# A nanobody at the surface of RsfS

The starting design was a 112-residue nanobody set against the ribosomal silencing factor RsfS from Bacillota, with all three binding loops (CDRs) touching the target. All structures and binding effects described here were predicted by computation, and none was measured.

Target sequence: MEIREVILKAISEKKGYDIKDYDTTSLTPFMDHMIIASTNNTRQNYSICQNIKDRLRENGYKLDFKVEGDADSRWLLIDLKDIVVHLFVREERQVYQMDRLYADVPVETYDL

Starting nanobody: EVQLVESGGGLVQAGGSLRLSCVASGIIISLTLIAWYRQPPGNERDWVATILSDRIKYADSVKGRFTVSRDNAKNTLYLQMNSLEPEDTATYYCWDLLFNIWGQGTLVTVSS

Predicted complex (target, then binder):
Amino acid sequence: MEIREVILKAISEKKGYDIKDYDTTSLTPFMDHMIIASTNNTRQNYSICQNIKDRLRENGYKLDFKVEGDADSRWLLIDLKDIVVHLFVREERQVYQMDRLYADVPVETYDL
Amino acid sequence: EVQLVESGGGLVQAGGSLRLSCVASGIIISLTLIAWYRQPPGNERDWVATILSDRIKYADSVKGRFTVSRDNAKNTLYLQMNSLEPEDTATYYCWDLLFNIWGQGTLVTVSS
Repeated sequence: MEIREVILKAISEKKGYDIKDYDTTSLTPFMDHMIIASTNNTRQNYSICQNIKDRLRENGYKLDFKVEGDADSRWLLIDLKDIVVHLFVREERQVYQMDRLYADVPVETYDL
Repeated sequence: EVQLVESGGGLVQAGGSLRLSCVASGIIISLTLIAWYRQPPGNERDWVATILSDRIKYADSVKGRFTVSRDNAKNTLYLQMNSLEPEDTATYYCWDLLFNIWGQGTLVTVSS
């Protein structure tokens, strides 16, 4: 299973929602995809972060897994080099209105 | 409200140094991809450097002369510019990928 699909499924398994997967290759050479997902609380943010790590390992990916934030953070960044994941507690995401910022960037919505 | 405000530009002689600041408000700078760009007079905007988490990349034209750093307590990104050349003359902008926000820019003029 491709790494991006592993990540998206891992988020959905722990009930992350409103999952957007932006193709950022036209914006920066630093990464290929930016995935943004919502959660209901900091424990869910952390649970999703750990599930992503576990599912990547189970699928044979040997990656440096860098996380900015901790178990109490309402906003987590997971840096997987070619893919970056932002996890937001819902109220935090709403303040930023991010879903409307990139009209010209290819995006897929992922729901299971 | 998310804002990026650059400062520190000015007139400097070739061989000199200058430190630019990009102060962020409404976002946590350590959780986003932030980049420095510059626009030389009459030219297109050029990438200078990017920071995400613990990763930093530089354009070849500035490697060894420019250094990016971040002060998380001040929510500020810095660009230390050394050994400046007339070709470094430009308006310098900081940019945040997650929110697609540009600052207003700060002008750097390097005289021979």

Numbering runs sequentially along each chain, without an antibody scheme. CDR1 lay against the target's Trp75 and Tyr96. CDR2 covered the target's Phe30 and formed salt bridges with its Lys66 and Asp79, while CDR3 reached a hydrophobic patch around its Met34, Met98 and Tyr102. A script chose the substitutions, all in the nanobody, and each mutant was built from and compared with the running best.

## The Trp75 surface and the Phe30 loop

The first mutant combined Thr32Ser's bulkier alternative, Thr32His, in CDR1 with Phe99Leu in CDR3. Both old residues packed on target Trp75, and Phe99 also met target Tyr96, Met98 and Leu101. The predicted effect was strongly positive, and this became the running best. His32 kept the Trp75 contact, whereas Leu99 only grazed target Leu101. Nanobody Trp47 and Lys57 gained contacts with target Pro29, so the benefit may have come from a better overall seating.

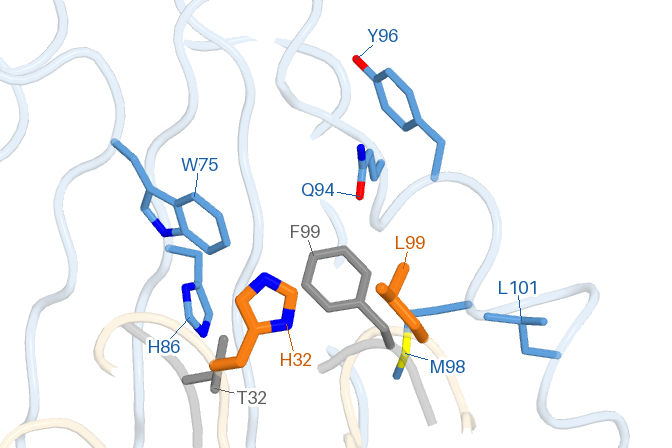
Phe99Leu and Thr32His near target Trp75, Tyr96 and Met98, with old side chains gray, new ones orange and target residues blue. Dashes in these pictures mark polar contacts in a single prediction; the description keeps to bonds found in a majority of the models.

Leu31Glu and Asn100Gly came next. Leu31 rested on target Glu68 and Trp75, while Asn100 hydrogen-bonded to target Tyr102 and the Leu101 backbone. The mutant was predicted to bind much more weakly. Both new residues made only glancing contact, probably because glutamate was repelled by Glu68 and glycine had no side chain to offer.

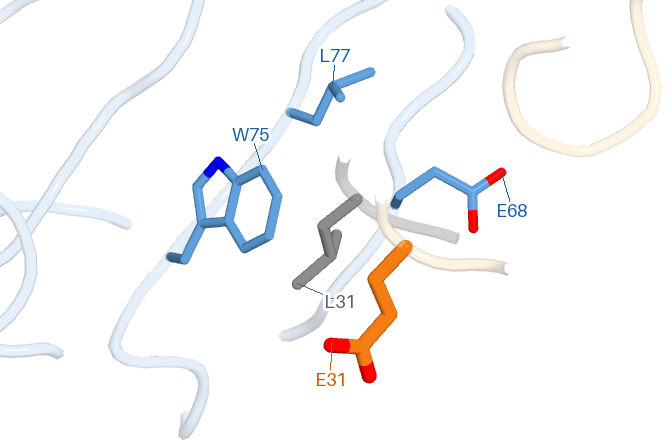
Leu31Glu beside target Glu68, Trp75 and Leu77.

In CDR2, Thr50Trp was paired with Ser53Val. Thr50 touched target Phe30, and Ser53 hydrogen-bonded to target Glu68. Tighter binding was predicted, and both substitutions were carried forward. Trp50 spread across the target loop from Thr28 to Phe30, and Val53 packed on target Glu68 and Leu77. The added nonpolar contact apparently outweighed the lost hydrogen bond.

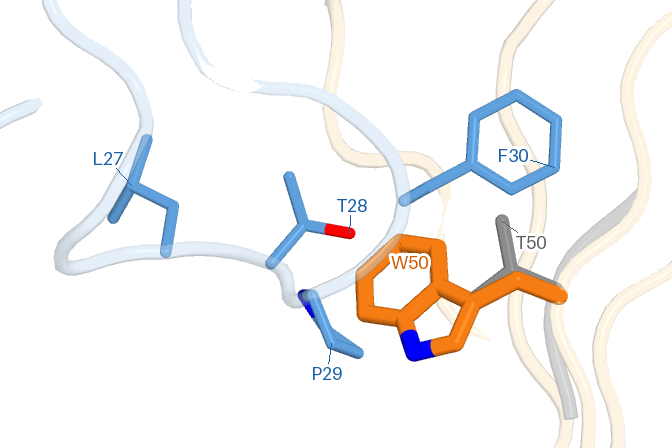
Thr50Trp beside target Thr28, Pro29 and Phe30.

His32Ser, Asp54Ser, Leu97Phe and Leu99Phe were tried together. In the running best, His32 packed on target Trp75 and hydrogen-bonded to target Tyr96, which Leu99 also touched. Asp54 paired with target Lys66, and Leu97 met target Leu27, Thr28 and Met98. The predicted effect was strongly negative. Both phenylalanines found more partners, but Ser32 hardly reached Trp75 and Ser54 reduced the salt bridge to a hydrogen bond. Those losses may have dominated.

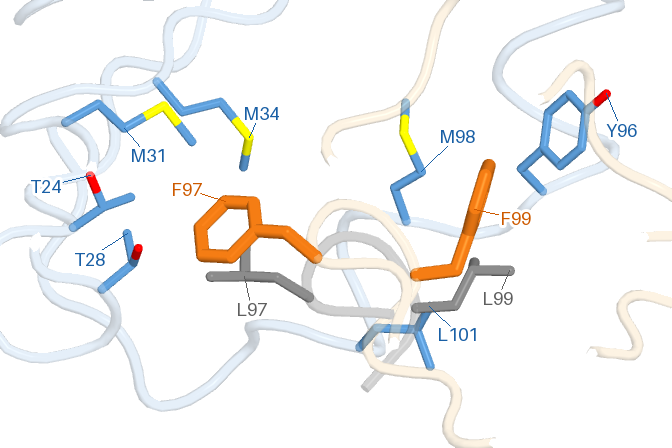
Leu97Phe and Leu99Phe among target Met31, Met34, Tyr96 and Met98.

Leu31Lys and Trp50Tyr changed the residues lying on target Glu68 and Trp75 and on the target's Phe30 loop, respectively. Predicted binding weakened greatly. Lys31 kept its neighbours and added a hydrogen bond to the Trp75 backbone, but Tyr50 reached only Phe30. His32 also lost target Tyr96, a possible part of the cost.

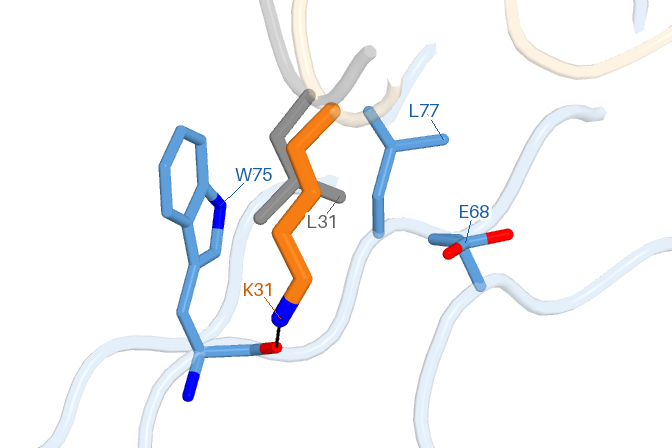
Leu31Lys near target Glu68, Trp75 and Leu77.

## The hydrophobic centre and its rim

Another mutant carried Leu31Ile, Leu33Gln, Lys57Glu and Leu98Tyr. Leu31 sat on target Glu68 and Trp75, Leu33 on target Phe30 and Met31, Lys57 on target Pro29 and Phe30, and Leu98 on target Met34, Trp75 and Tyr96. It was predicted to bind far more weakly. No reliable placement on the target emerged, so contacts could not identify the cause.

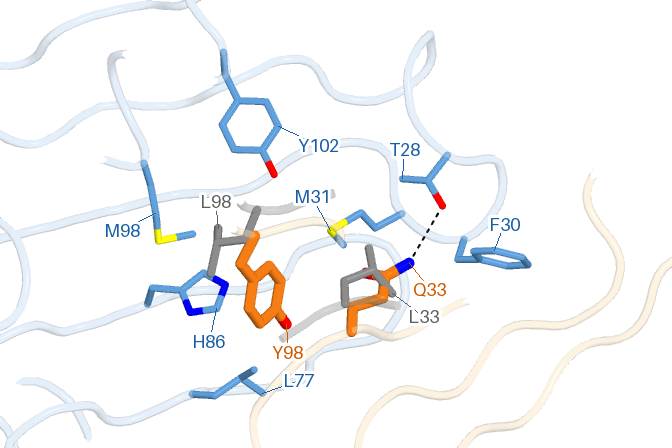
Leu98Tyr and Leu33Gln with target Phe30, Met31, His86 and Met98.

Ile51Thr changed a CDR2 residue that merely brushed target Phe30, and Leu98Val shortened the CDR3 leucine spanning target Met34, Trp75 and Tyr96. The predicted effect was large and negative. Thr51 stayed marginal, while Val98 traded those partners for target Met98 and a backbone hydrogen bond to target Tyr102. The short, branched valine probably could not fill the leucine's space.

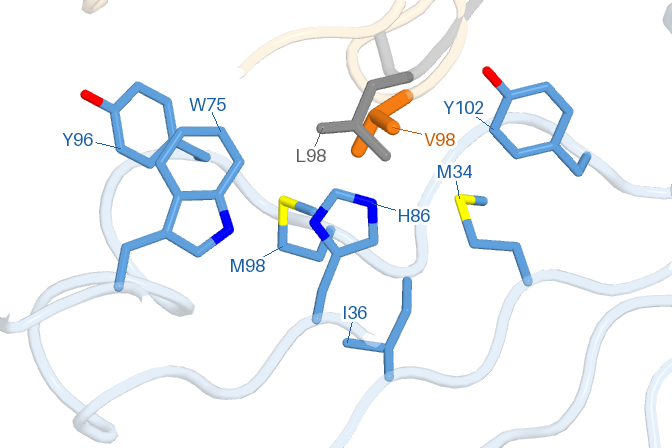
Leu98Val amid target Met34, Trp75, Tyr96 and Met98.

Leu52Tyr and Leu99Trp introduced aromatic rings. Leu52 fitted among target Phe30, Leu77 and Val84, and Leu99 leaned on target Tyr96. Much weaker binding was predicted. The complex had no dependable pose, leaving crowding as a plausible but unconfirmed cause.

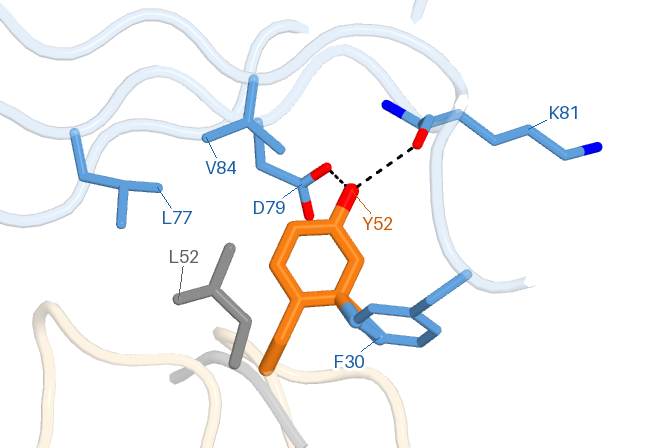
Leu52Tyr near target Phe30, Leu77 and Val84.

Leu31Phe, Leu33Thr, Arg55Met and Leu97Phe involved all three CDRs. The leucines touched target Trp75, Phe30 and Leu27, respectively, among other residues. Arg55 formed a salt bridge with target Asp79 and hydrogen bonds to the target backbone at Phe30 and Lys81. The predicted effect was severely negative. The pose was uncertain, although methionine could not have reproduced the arginine's polar bonds.

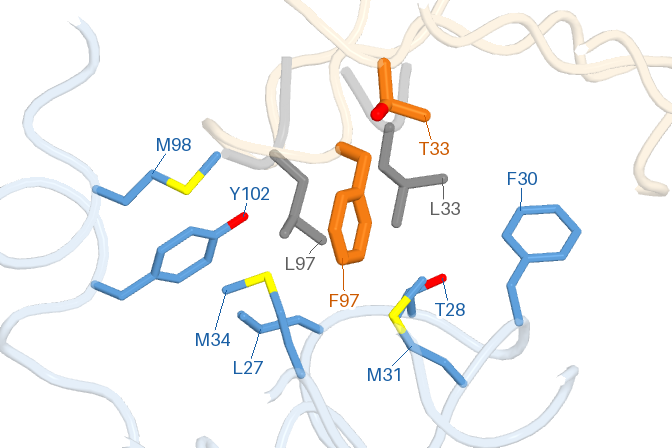
Leu97Phe and Leu33Thr with target Leu27, Phe30, Met31 and Met34.

Leu98Tyr was then paired with Leu33Ala, replacing the leucines on target Met34, Trp75 and Tyr96 and on target Phe30 and Met31, respectively. This mutant was predicted to bind much more weakly. Ala33 made no lasting contact, and Tyr98 lay on target Trp75, Leu77, His86 and Met98. His32 lost target Tyr96, suggesting that the repacking disturbed neighbours too.

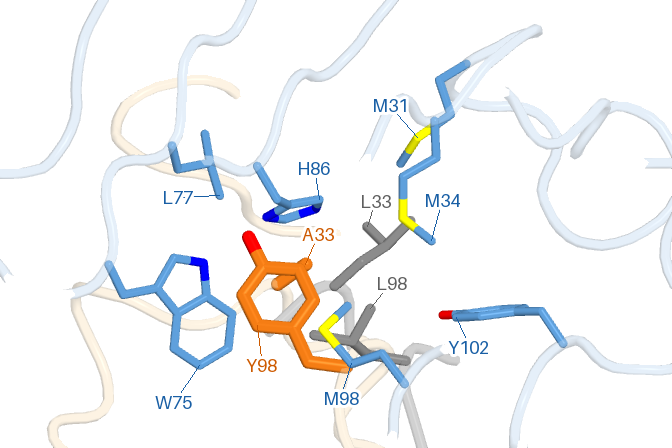
Leu98Tyr and Leu33Ala near target Met31, Trp75, Leu77 and His86.

## CDR2 around Phe30 and Asp79

Leu52Phe and Arg55Trp replaced the leucine among target Phe30, Leu77 and Val84 and the arginine paired with target Asp79. Predicted binding fell sharply. No trustworthy pose was found. Two bulky rings may have overfilled the site, and tryptophan could not form the salt bridge.

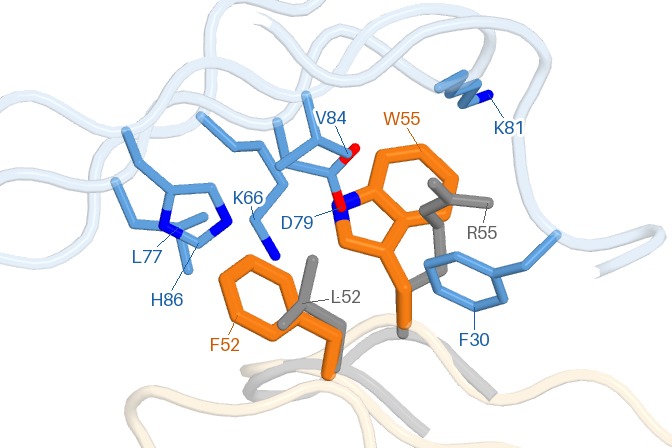
Arg55Trp and Leu52Phe laid onto the running best's pose, near target Phe30, Asp79 and Val84.

Trp50Thr restored the starting residue against the target's Thr28, Pro29 and Phe30, while Val53Thr added a hydroxyl next to target Glu68 and Leu77. The predicted effect was negative. Thr50 kept only Phe30 and Thr53 only Glu68, which again suggested that nonpolar coverage helped here, without separating the two positions.

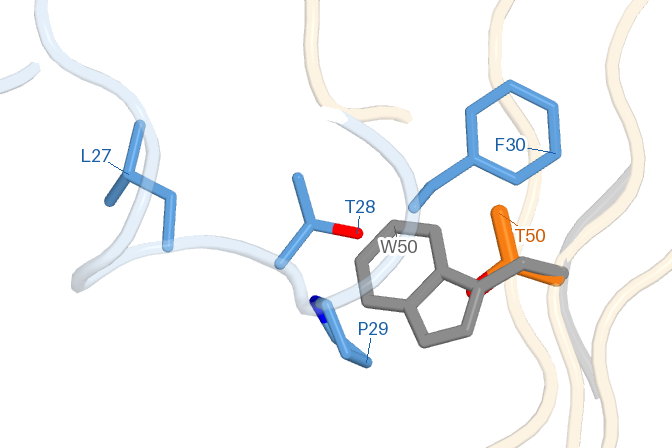
Trp50Thr beside target Thr28, Pro29 and Phe30.

His32Thr and Arg55Asp removed the histidine on target Trp75 and Tyr96 and reversed the charge facing target Asp79. The pair was predicted to bind far more weakly. Thr32 only skimmed target Leu77 and His86. Asp55 found a salt bridge with target Lys66 but remained near Asp79, where repulsion probably compounded the lost backbone bonds.

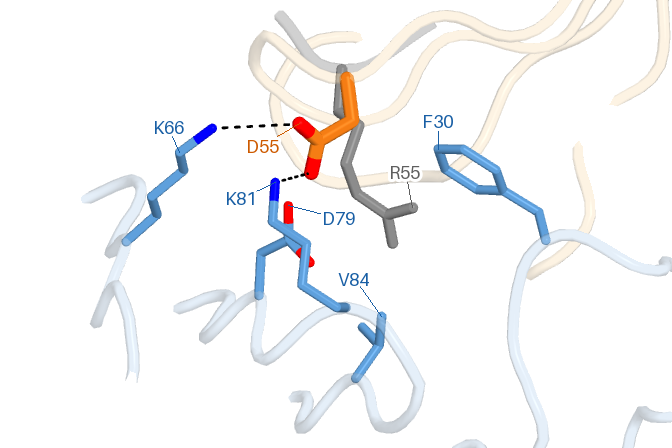
Arg55Asp near target Lys66, Asp79 and Lys81.

Leu33Phe enlarged the residue on target Phe30 and Met31, and Arg55Thr shortened the partner of target Asp79. The predicted effect was strongly negative. The model gave no convincing pose, though threonine would have lacked both the reach and the charge of arginine.

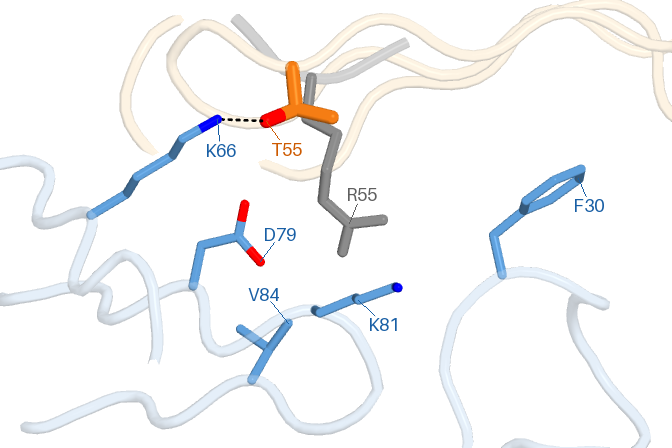
Arg55Thr with target Phe30, Asp79 and Lys81.

## CDR3, the methionine patch and neighbouring sites

Leu31Tyr accompanied Trp95Leu, Leu97Val and Asn100Leu. Leu31 lay on target Glu68 and Trp75. The other three all engaged target Tyr102, with Leu97 also packing on target Leu27, Thr28 and Met98. A large loss of binding was predicted. Tyr31 added a hydrogen bond to the Trp75 backbone, but Leu95 lost steady contact, Val97 kept only its backbone bond, and Leu100 scarcely met target Leu101. The thinner CDR3 interface was a likely cause.

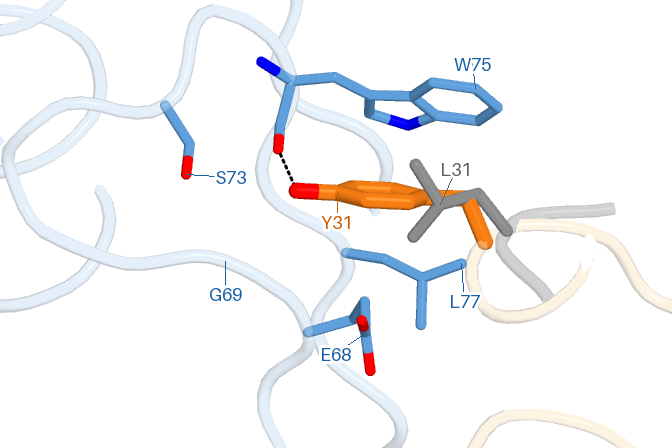
Leu31Tyr beside target Glu68, Gly69 and Trp75.

Leu31Phe, Leu52Arg, Leu97Tyr and Leu98Trp enlarged the leucines touching target Glu68, Val84, Leu27 and Met34, respectively. The mutant was predicted to bind much more weakly. Arg52 gained a salt bridge with target Asp79, and Trp98 packed widely, from target Met31 to His86. However, the pose shifted and position 97 lost its backbone bond to target Tyr102, so the extra bulk probably displaced the nanobody.

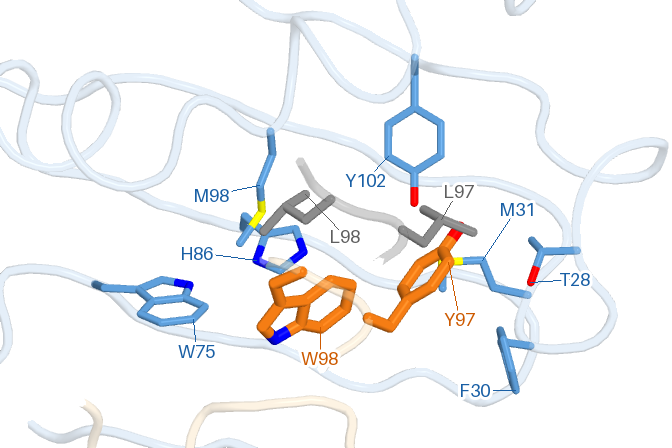
Leu98Trp and Leu97Tyr among target Met31, Trp75, His86 and Tyr102.

Leu97Met and Leu98Ile were conservative changes to the leucines on target Leu27, Thr28 and Met98 and on target Met34, Trp75 and Tyr96. The predicted effect was strongly negative. Met97 extended to target Thr24 and Met31, but Ile98 lost Met34 and Tyr96, and nanobody Trp95 left target Tyr102. As with valine, branching near the backbone may have suited position 98 poorly.

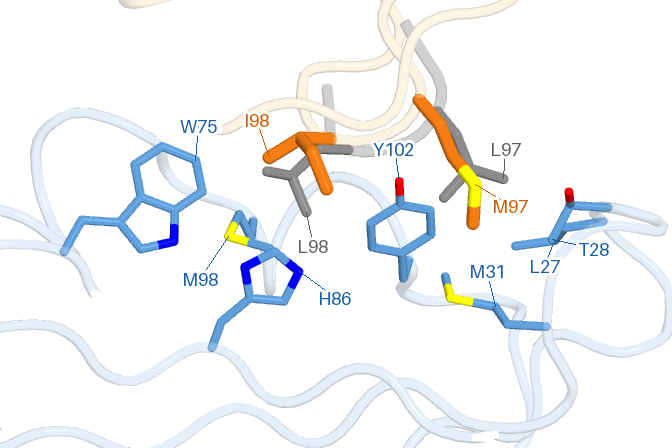
Leu97Met and Leu98Ile with target Leu27, Met31, Trp75 and Met98.

Ile28Asn and Ile34Met changed CDR1 residues with no persistent target contact. With them came Trp50Ile, on the target's Phe30 loop, and Leu97Phe, against target Leu27, Thr28 and Met98. This mutant was predicted to bind more tightly and became the running best. Asn28 grazed target Tyr96, nanobody Met34 stayed clear, and Ile50 retained target Pro29 and Phe30. Phe97 packed on target Thr24, Leu27, Met31, Met34 and Met98 and kept the backbone bond to target Tyr102. Filling that patch may have helped, but Phe97 had also appeared in two mutants with weaker predicted binding and was never tested alone.

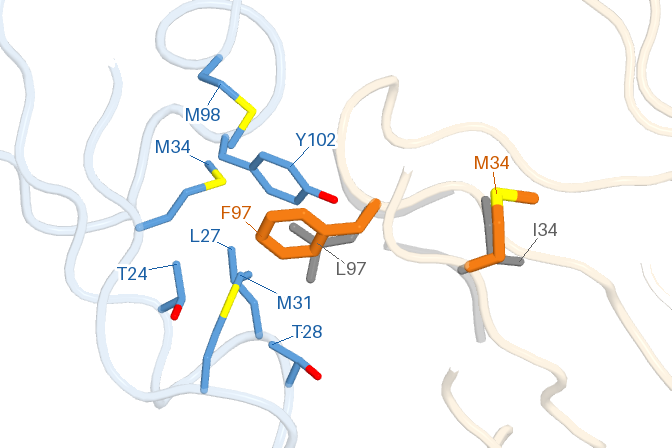
Leu97Phe and Ile34Met with target Thr24, Leu27, Met31 and Met34.

Leu33Arg replaced the leucine on target Phe30 and Met31, and Ile51Leu altered a residue at the fringe of Phe30. Far weaker binding was predicted. The pose could not be established, but a charge on that nonpolar surface was a reasonable suspect.

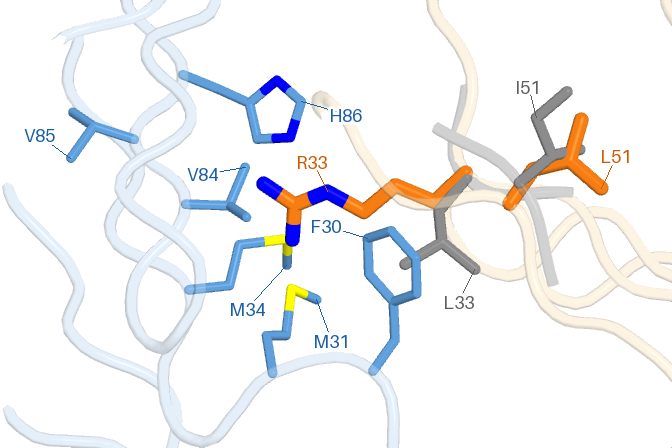
Leu33Arg and Ile51Leu laid onto the running best's pose, near target Phe30, Met31 and Met34.

## What the RsfS surface favors

The best design overall carried Ile28Asn, Thr32His, Ile34Met, Thr50Ile, Ser53Val, Leu97Phe and Phe99Leu. It was predicted to bind much more tightly than the start, with a confidently modelled interface.

Final nanobody: EVQLVESGGGLVQAGGSLRLSCVASGINISLHLMAWYRQPPGNERDWVAIILVDRIKYADSVKGRFTVSRDNAKNTLYLQMNSLEPEDTATYYCWDFLLNIWGQGTLVTVSS

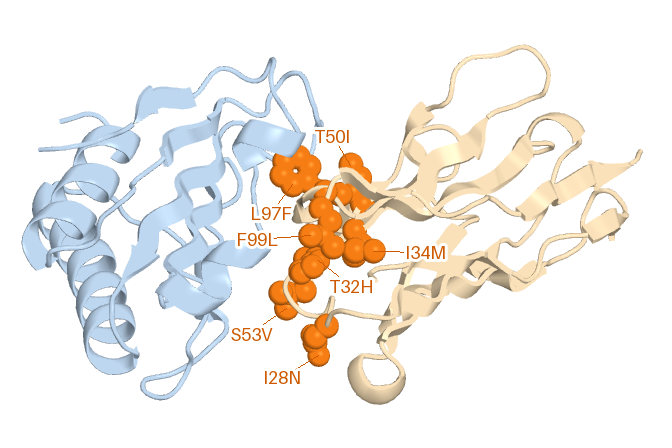
The final complex, with the target pale blue, the nanobody pale orange and side chains that differ from the start as orange spheres.

Because substitutions always came in groups, the preferences at single positions remained inferences. The predictions favored a closely fitted hydrophobic centre, with nanobody leucines at 31 and 98 on target Trp75 and at 33 and 52 on target Phe30. Isoleucine or tryptophan at 50 covered target Pro29 and Phe30, with valine at 53 beside target Glu68. Phenylalanine at 97 suited the target's methionine patch when the surrounding contacts survived.

Around that centre, the predictions favored His32 and Leu99 against target Tyr96, Arg55 paired with target Asp79, and Trp95 and Asn100 against target Tyr102. They argued against removing the arginine, adding acids near target Glu68 or Asp79, and changing the size, branching or polarity of the four central leucines, even when a replacement touched more of the target.